User: The target is 4-oxalocrotonate tautomerase from Atopomonas hussainii.

Target sequence: MPLYNLACRTPLSATQRQSVATLITQAHCHVTTALPHYVNVVFSDNWALPAGIEVSILGGVRIGGTRTHAVVEKLKRALVAATAQGCGLTPAAVAISTVGMPAQWIIEGGEVMPEPGAEPGANHPQAQHQAQ

Starting minibinder: MRRFYVAKLPDFSPEEGDRFFVNALLLARRLVEMYREDPGSVSKESVIGMLYSFYHVAERIARRNPRFREELEEFRRQLDRLLDELER

Predicted starting complex, target first:
Amino acid sequence: MPLYNLACRTPLSATQRQSVATLITQAHCHVTTALPHYVNVVFSDNWALPAGIEVSILGGVRIGGTRTHAVVEKLKRALVAATAQGCGLTPAAVAISTVGMPAQWIIEGGEVMPEPGAEPGANHPQAQHQAQ
Amino acid sequence: MRRFYVAKLPDFSPEEGDRFFVNALLLARRLVEMYREDPGSVSKESVIGMLYSFYHVAERIARRNPRFREELEEFRRQLDRLLDELER
């Protein structure tokens, strides 16, 4: 359940939003090996952003296990690049922050969700498709 | 006036829908806490935007599956409380 909120200074076109959402989903799934099904992308516009910033990304992502600090930093860079590409911006015009959710916060049916990479068969393609 | 566009919405099963409502509230509470503990770590405007984004995703889930209608109403009430906490 990652959710990426893209706060835009000015509106993106519908085509840009679709392109950016696709590129963000691909970047997330490439870096984290998660399934694209779980990636949520929301845009909003008319934000007063810091000078030089056209889009600000805030992402809620699962953390822990194989999703180390280094993996999260790689993810941030990939998401900035994806957004810049889809919007026709330089990476310097895109800001990003992420907030981690430990898997232990996600409880349904009375069972705590395993950490990313700690799911049964985590390195198996099927198990990787259940991440997030 | 800000507009929100949910550009990618999974076709959630009932179980996945329940998870979204729970997880989004946990994350929303964490974001408010992060801002209040360290305003430099995340801007107030970004937290507000994320909380509204959660609502818009939840609304789309409930539109596709009316089973979530009452859950959506409670979800909005909880988010409104968090938004009020953010402004204090």

Model: Every structure here, and every gain, loss or tie, is computed rather than measured.

User: What happens with phenylalanine in place of the binder's Asp11, tyrosine in place of Glu45 and serine in place of Met50?

Model: Computed binding goes down sharply, and no reliable complex emerges. Met50, in the binder's second helix, rested against target Leu3, Asn5, Leu58 and Gly59. Serine is probably too short and polar for that patch, though the other mutations may share the blame.

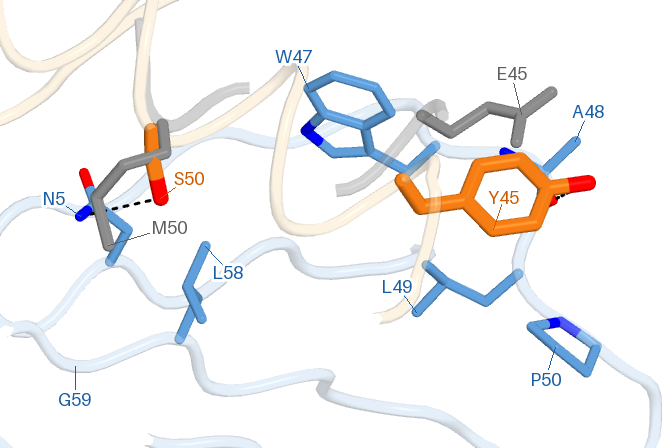
Serine in place of Met50 and tyrosine in place of Glu45 near target Leu58 and Trp47, with old side chains gray, new ones orange and target residues blue. Dashes in these pictures mark polar contacts in a single prediction; the discussion ignores those that don't recur across predictions.

User: And alanine in place of Arg2, serine in place of Arg19 and valine in place of Leu27?

Model: This candidate underperforms in silico, and its placement is uncertain. All three side chains shrink, possibly weakening Arg2's contact with target Trp47, Arg19's with Glu108 and Met113, and Leu27's with Gly60, Val99 and Met101.

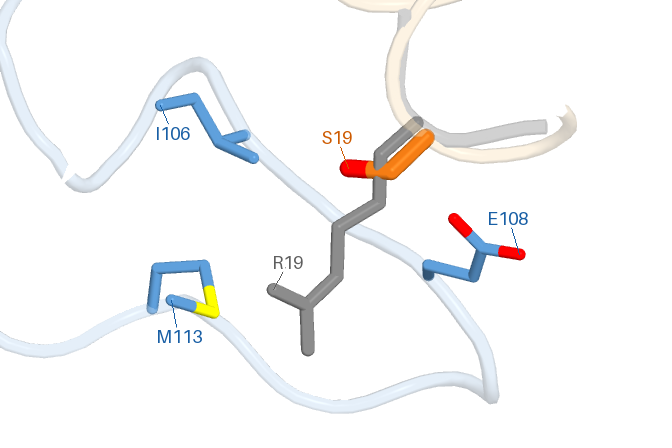
Serine in place of Arg19, overlaid on the earlier pose near target Glu108 and Met113.

User: What about arginine in place of Lys8, phenylalanine in place of Leu27 and alanine in place of Phe54?

Model: It is predicted to bind better and becomes the incumbent. Arg8 keeps lysine's hydrogen bonds and adds packing against target Val39. Phe27 offers a larger surface to the same hydrophobic patch, while Ala54 nearly lets go of target Leu3. No mutation can be credited individually.

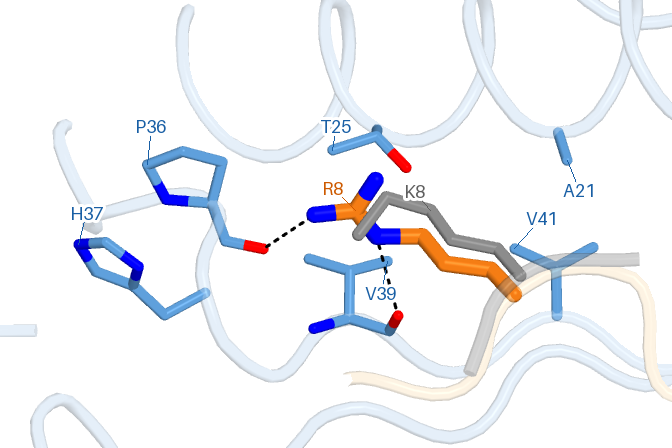
Arginine in place of Lys8, near target Thr25, Pro36, Val39 and Val41.

User: Tyrosine in place of Phe12?

Model: Computed binding goes up substantially, so this is carried forward. In the loop before the binder's first helix, phenylalanine only grazed target Tyr38 and Asn40. Tyrosine settles against Tyr38 and hydrogen-bonds to Asn40, suggesting that its hydroxyl anchors the loop.

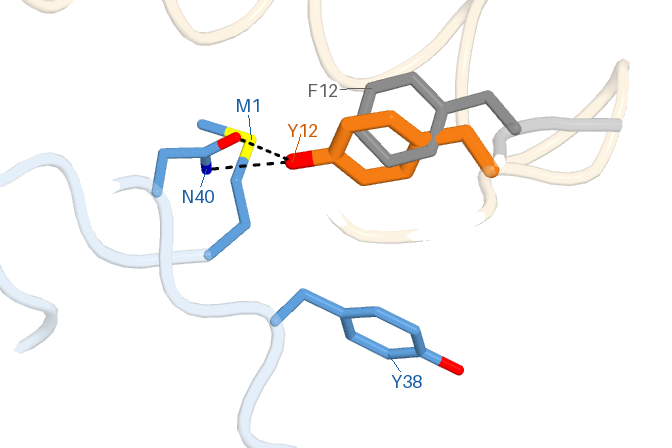
Tyrosine in place of Phe12, beside target Tyr38 and Asn40.

User: Histidine in place of Arg2?

Model: The prediction hardly moves, and the incumbent stays. Histidine still lies against target Trp47 and hydrogen-bonds to the backbone of Asp45 and Asn46, but binder Tyr12 loses its packing on target Tyr38.

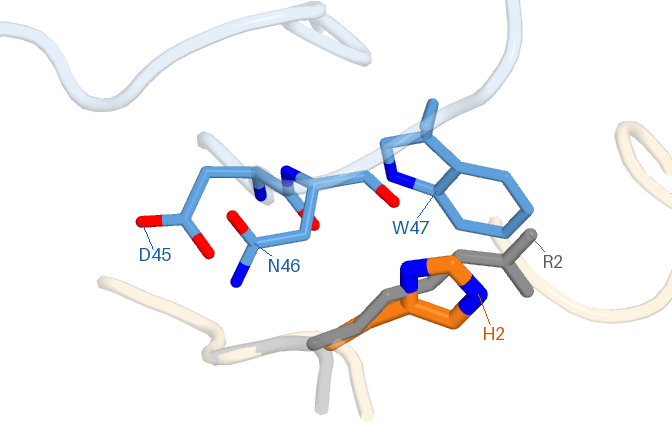
Histidine in place of Arg2, near target Asp45, Asn46 and Trp47.

User: How about lysine in place of Arg3, lysine in place of Arg8, glutamate in place of Ser46 and glutamate in place of Asp80?

Model: The set outperforms in silico and takes over. Lys3, in the binder's strand, loses a salt bridge to target Asp45 but keeps the backbone pairing. Lys8 hydrogen-bonds to the backbone of target Pro36, His37 and Val39, which may suit its flexible amine. Glu46 only skims the target and Glu80 has no stable contact, so the gain's source is unclear.

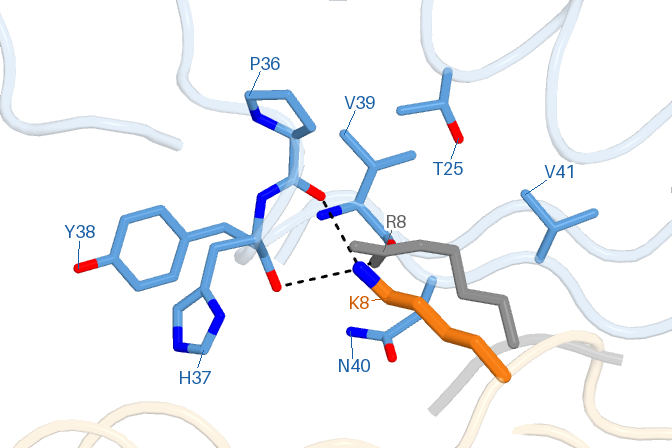
Lysine in place of Arg8, near target Pro36, His37 and Val39.

User: Asparagine in place of Arg2, arginine in place of Lys3 and glutamine in place of Met50?

Model: These are expected to hurt badly, even though Arg3 restores the salt bridge and Asn2 still touches target Trp47. Gln50 hydrogen-bonds to the backbone of target Leu3 but loses Asn5 and Gly59. A polar amide may be a poor fit for this largely nonpolar patch.

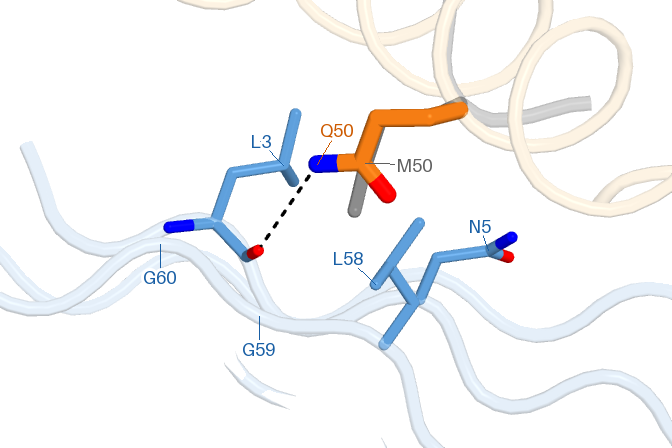
Glutamine in place of Met50, near target Leu3, Asn5 and Leu58.

User: What of tyrosine in place of Glu16, valine in place of Asn23, threonine in place of Met50 and tyrosine in place of Ser53?

Model: It is predicted to bind far worse, with no dependable pose. Glu16 hydrogen-bonded to target His37 and Tyr38, Asn23 touched Met1 and Ile106, and Ser53 hydrogen-bonded to Asn5. Those contacts and Met50's packing are all at risk together.

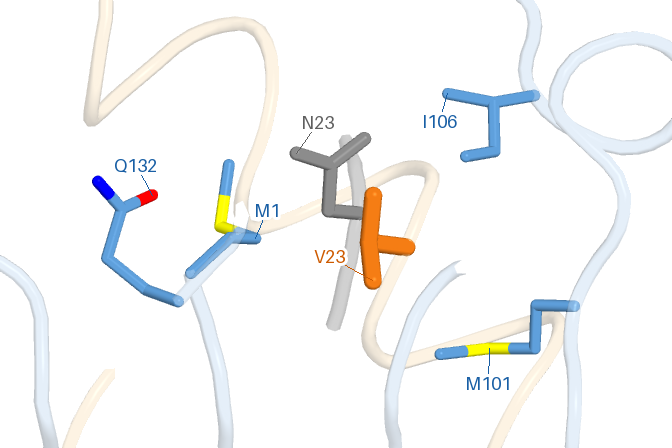
Valine in place of Asn23, near target Met1 and Ile106.

User: Just threonine in place of Ser53?

Model: Computed binding goes down steeply. Threonine adds contact with target Leu3 but loses the hydrogen bond to Asn5, while binder Met50 slips off target Gly59. The extra methyl may disturb the second helix's fit in this setting.

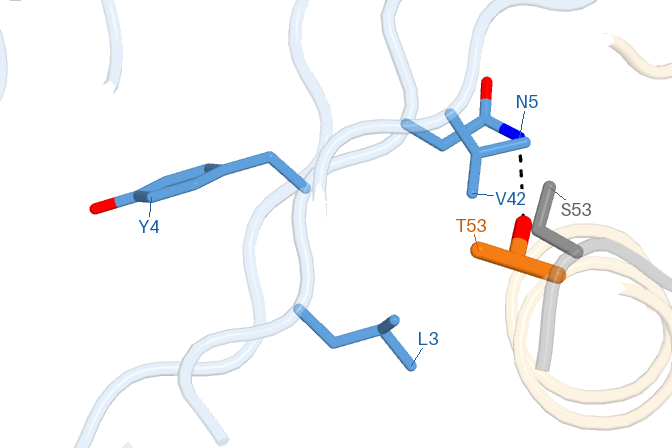
Threonine in place of Ser53, near target Leu3, Asn5 and Val42.

User: Lysine in place of Leu9, arginine in place of Leu26 and arginine in place of Glu33?

Model: Together they are expected to help, and they become the incumbent. Only position 26 steadily touches the target, with arginine lying against Trp105 as leucine did. Nearby, binder Arg30 gains a hydrogen bond to target Gly100's backbone. Arginine suits aromatic rings, but the added positive charge or reduced exposed hydrophobic surface could also matter.

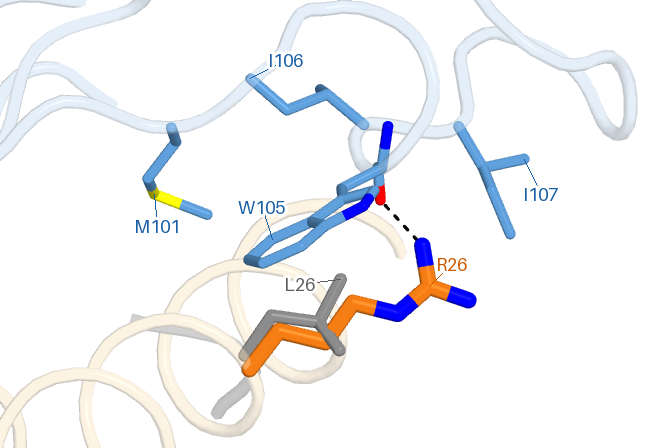
Arginine in place of Leu26, beside target Trp105.

User: Proline in place of Arg2?

Model: It ties in silico and is not kept. Proline also rests on target Trp47, so the charge seems dispensable.

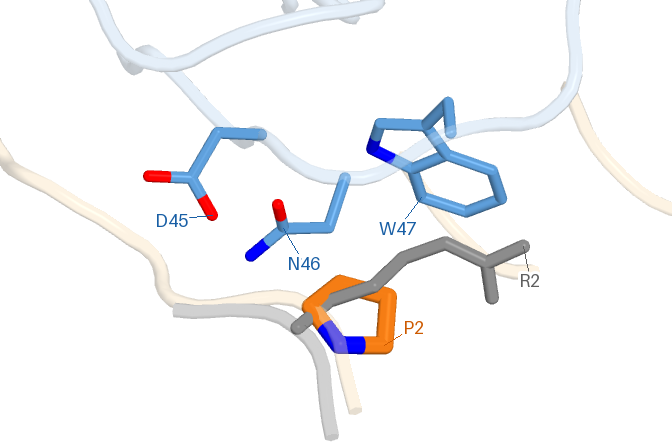
Proline in place of Arg2, beside target Trp47.

User: Threonine in place of Ser13?

Model: Computed binding is essentially level, so serine stays. Neither residue makes lasting target contact from this loop position.

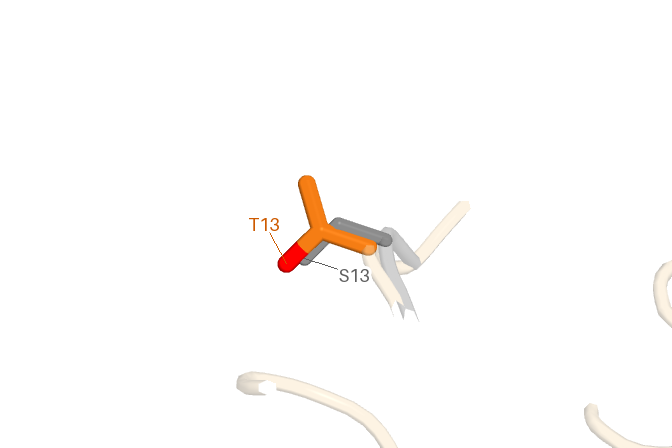
Threonine in place of Ser13, with no target residue near enough to draw.

User: Asparagine in place of Asp11?

Model: No real change is predicted, and the incumbent holds. Asn11's backbone gains a hydrogen bond to target His37 while binder Tyr12 loses one, perhaps an even trade.

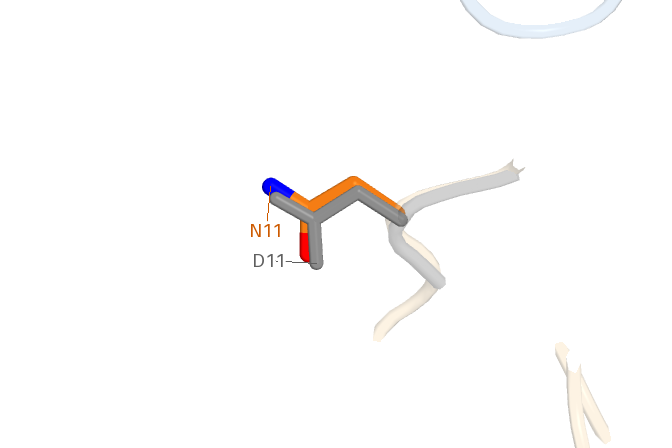
Asparagine in place of Asp11, with no target residue near enough to draw.

User: Tyrosine in place of Lys3, methionine in place of Glu16 and leucine in place of Met50?

Model: This candidate is predicted to bind worse, and it shifts position. Tyr3 preserves the strand pairing, but Met16 drops the hydrogen bonds to target His37 and Tyr38, and binder Tyr12 loses its own to His37 and Asn40. Leu50 misses target Asn5 and Gly59, hinting that hydrophobicity alone cannot replace methionine's reach.

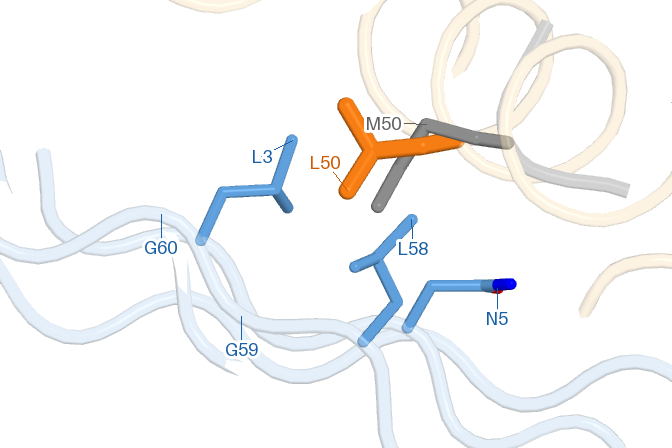
Leucine in place of Met50, near target Leu3 and Leu58.

User: Proline in place of Arg2, isoleucine in place of Gly49 and threonine in place of Ser53?

Model: Computed binding stays about the same, and nothing is adopted. Pro2 keeps its contact with target Trp47. Ile49 reaches Asn5, Trp47 and Leu58, which glycine scarcely approached, and Thr53 retains the Asn5 hydrogen bond here. The added packing may offset threonine's cost.

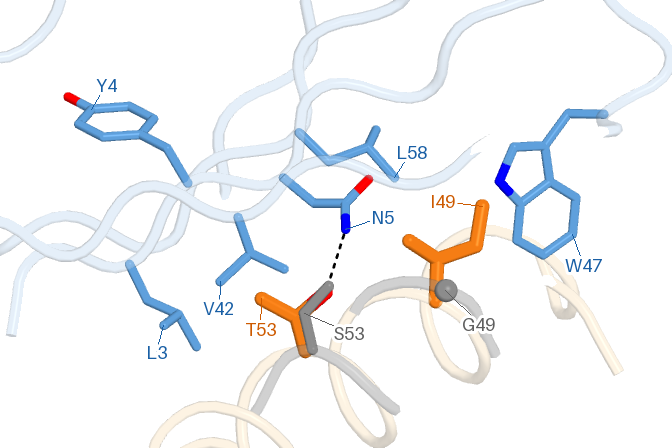
Isoleucine in place of Gly49 and threonine in place of Ser53, near target Asn5, Trp47 and Leu58.

User: And proline in place of Arg2, threonine in place of Ser53 and lysine in place of Leu83?

Model: That combination underperforms in silico. Thr53 again hydrogen-bonds to target Asn5, so that bond alone is no safeguard. Lys83, in the third helix, has no steady target contact but might unsettle the binder's fold.

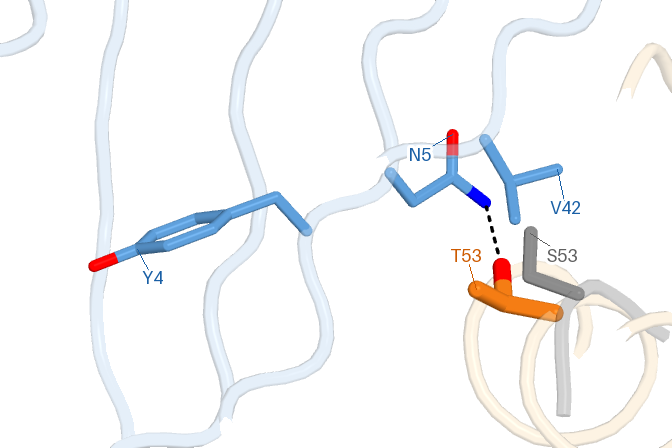
Threonine in place of Ser53, near target Asn5 and Val42.

User: Valine in place of Leu25?

Model: It is expected to hurt a great deal. Neither residue steadily touches the target, and although binder Tyr12 loses a hydrogen bond to target His37, the contacts explain little. Valine is smaller and less suited to helices, so it may weaken the first helix.

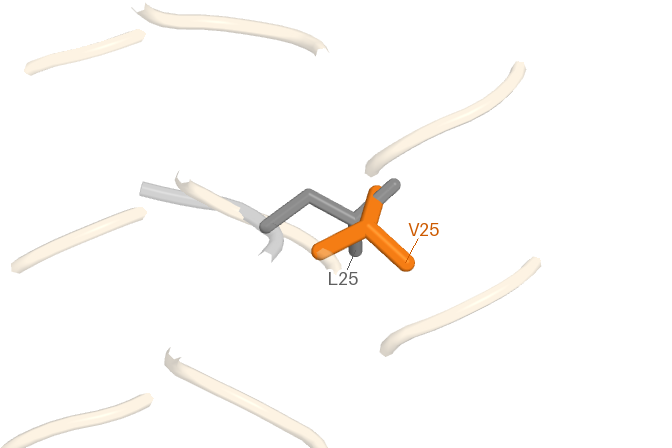
Valine in place of Leu25, with no target residue near enough to draw.

User: Proline in place of Arg2, arginine in place of Glu71 and aspartate in place of Glu87?

Model: The predicted effect is neutral, leaving the incumbent in place. Pro2 still meets target Trp47, and the two third-helix positions stay out of the interface.

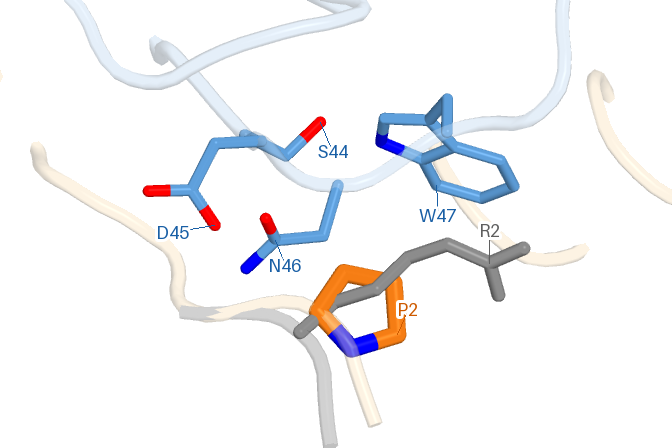
Proline in place of Arg2, near target Asn46 and Trp47.

User: Valine in place of Ala7, glutamine in place of Glu16, lysine in place of Arg26 and phenylalanine in place of Met50?

Model: Computed binding goes down heavily, and the binder moves. Val7 gains contact with target Arg17 and Ala21, but Gln16 loses glutamate's hydrogen bonds, and Lys26 trades packing on Trp105 for a bond to its backbone. Phe50 keeps only target Leu3, perhaps because a rigid ring cannot follow the surface.

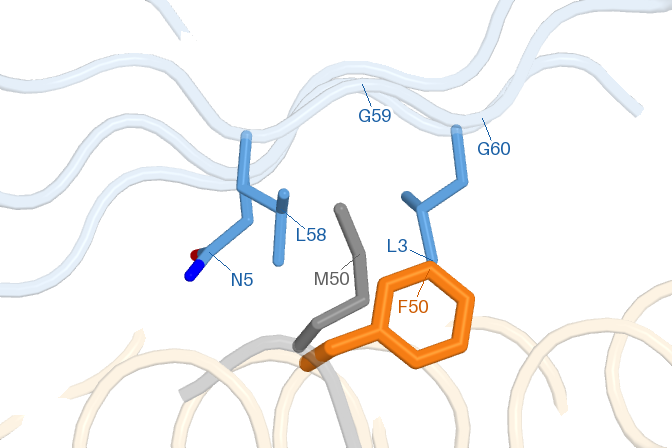
Phenylalanine in place of Met50, near target Leu3 and Leu58.

User: Which design comes out best, and what does this target want?

Model: The best is the candidate that introduced Lys9, Arg26 and Arg33. It is predicted to bind far better than the start, with a confidently modelled interface.

Its sequence: MRKFYVAKKPDYSPEEGDRFFVNALRFARRLVRMYREDPGSVSKEEVIGMLYSAYHVAERIARRNPRFREELEEFRRQLERLLDELER

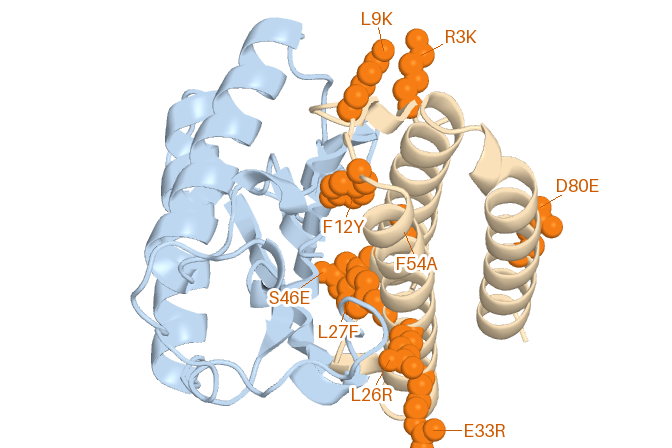
The final complex, with the target pale blue, the binder pale orange and side chains changed from the start as orange spheres.

The predictions favor backbone pairing from binder residues 3, 5 and 7 to target Asp45, Phe43 and Val41. Around target His37, Tyr38 and Asn40, they favor hydrogen-bonding side chains: Glu16 and especially Tyr12, the clearest single gain. The binder's first helix does well with Phe27, Leu31 and Met34 covering target Val99, and Arg26 against Trp105. The second helix appears to need flexible, nonpolar Met50 over target Leu3 and Leu58, and small, polar Ser53 at Asn5.

Positions 2, 11 and 13 tolerate the single mutations tried. The predictions argue against valine at 25, threonine alone at 53 and anything that loosens Tyr12. Every candidate replacing Met50 or Glu16 also underperforms in silico, though each carries other mutations too.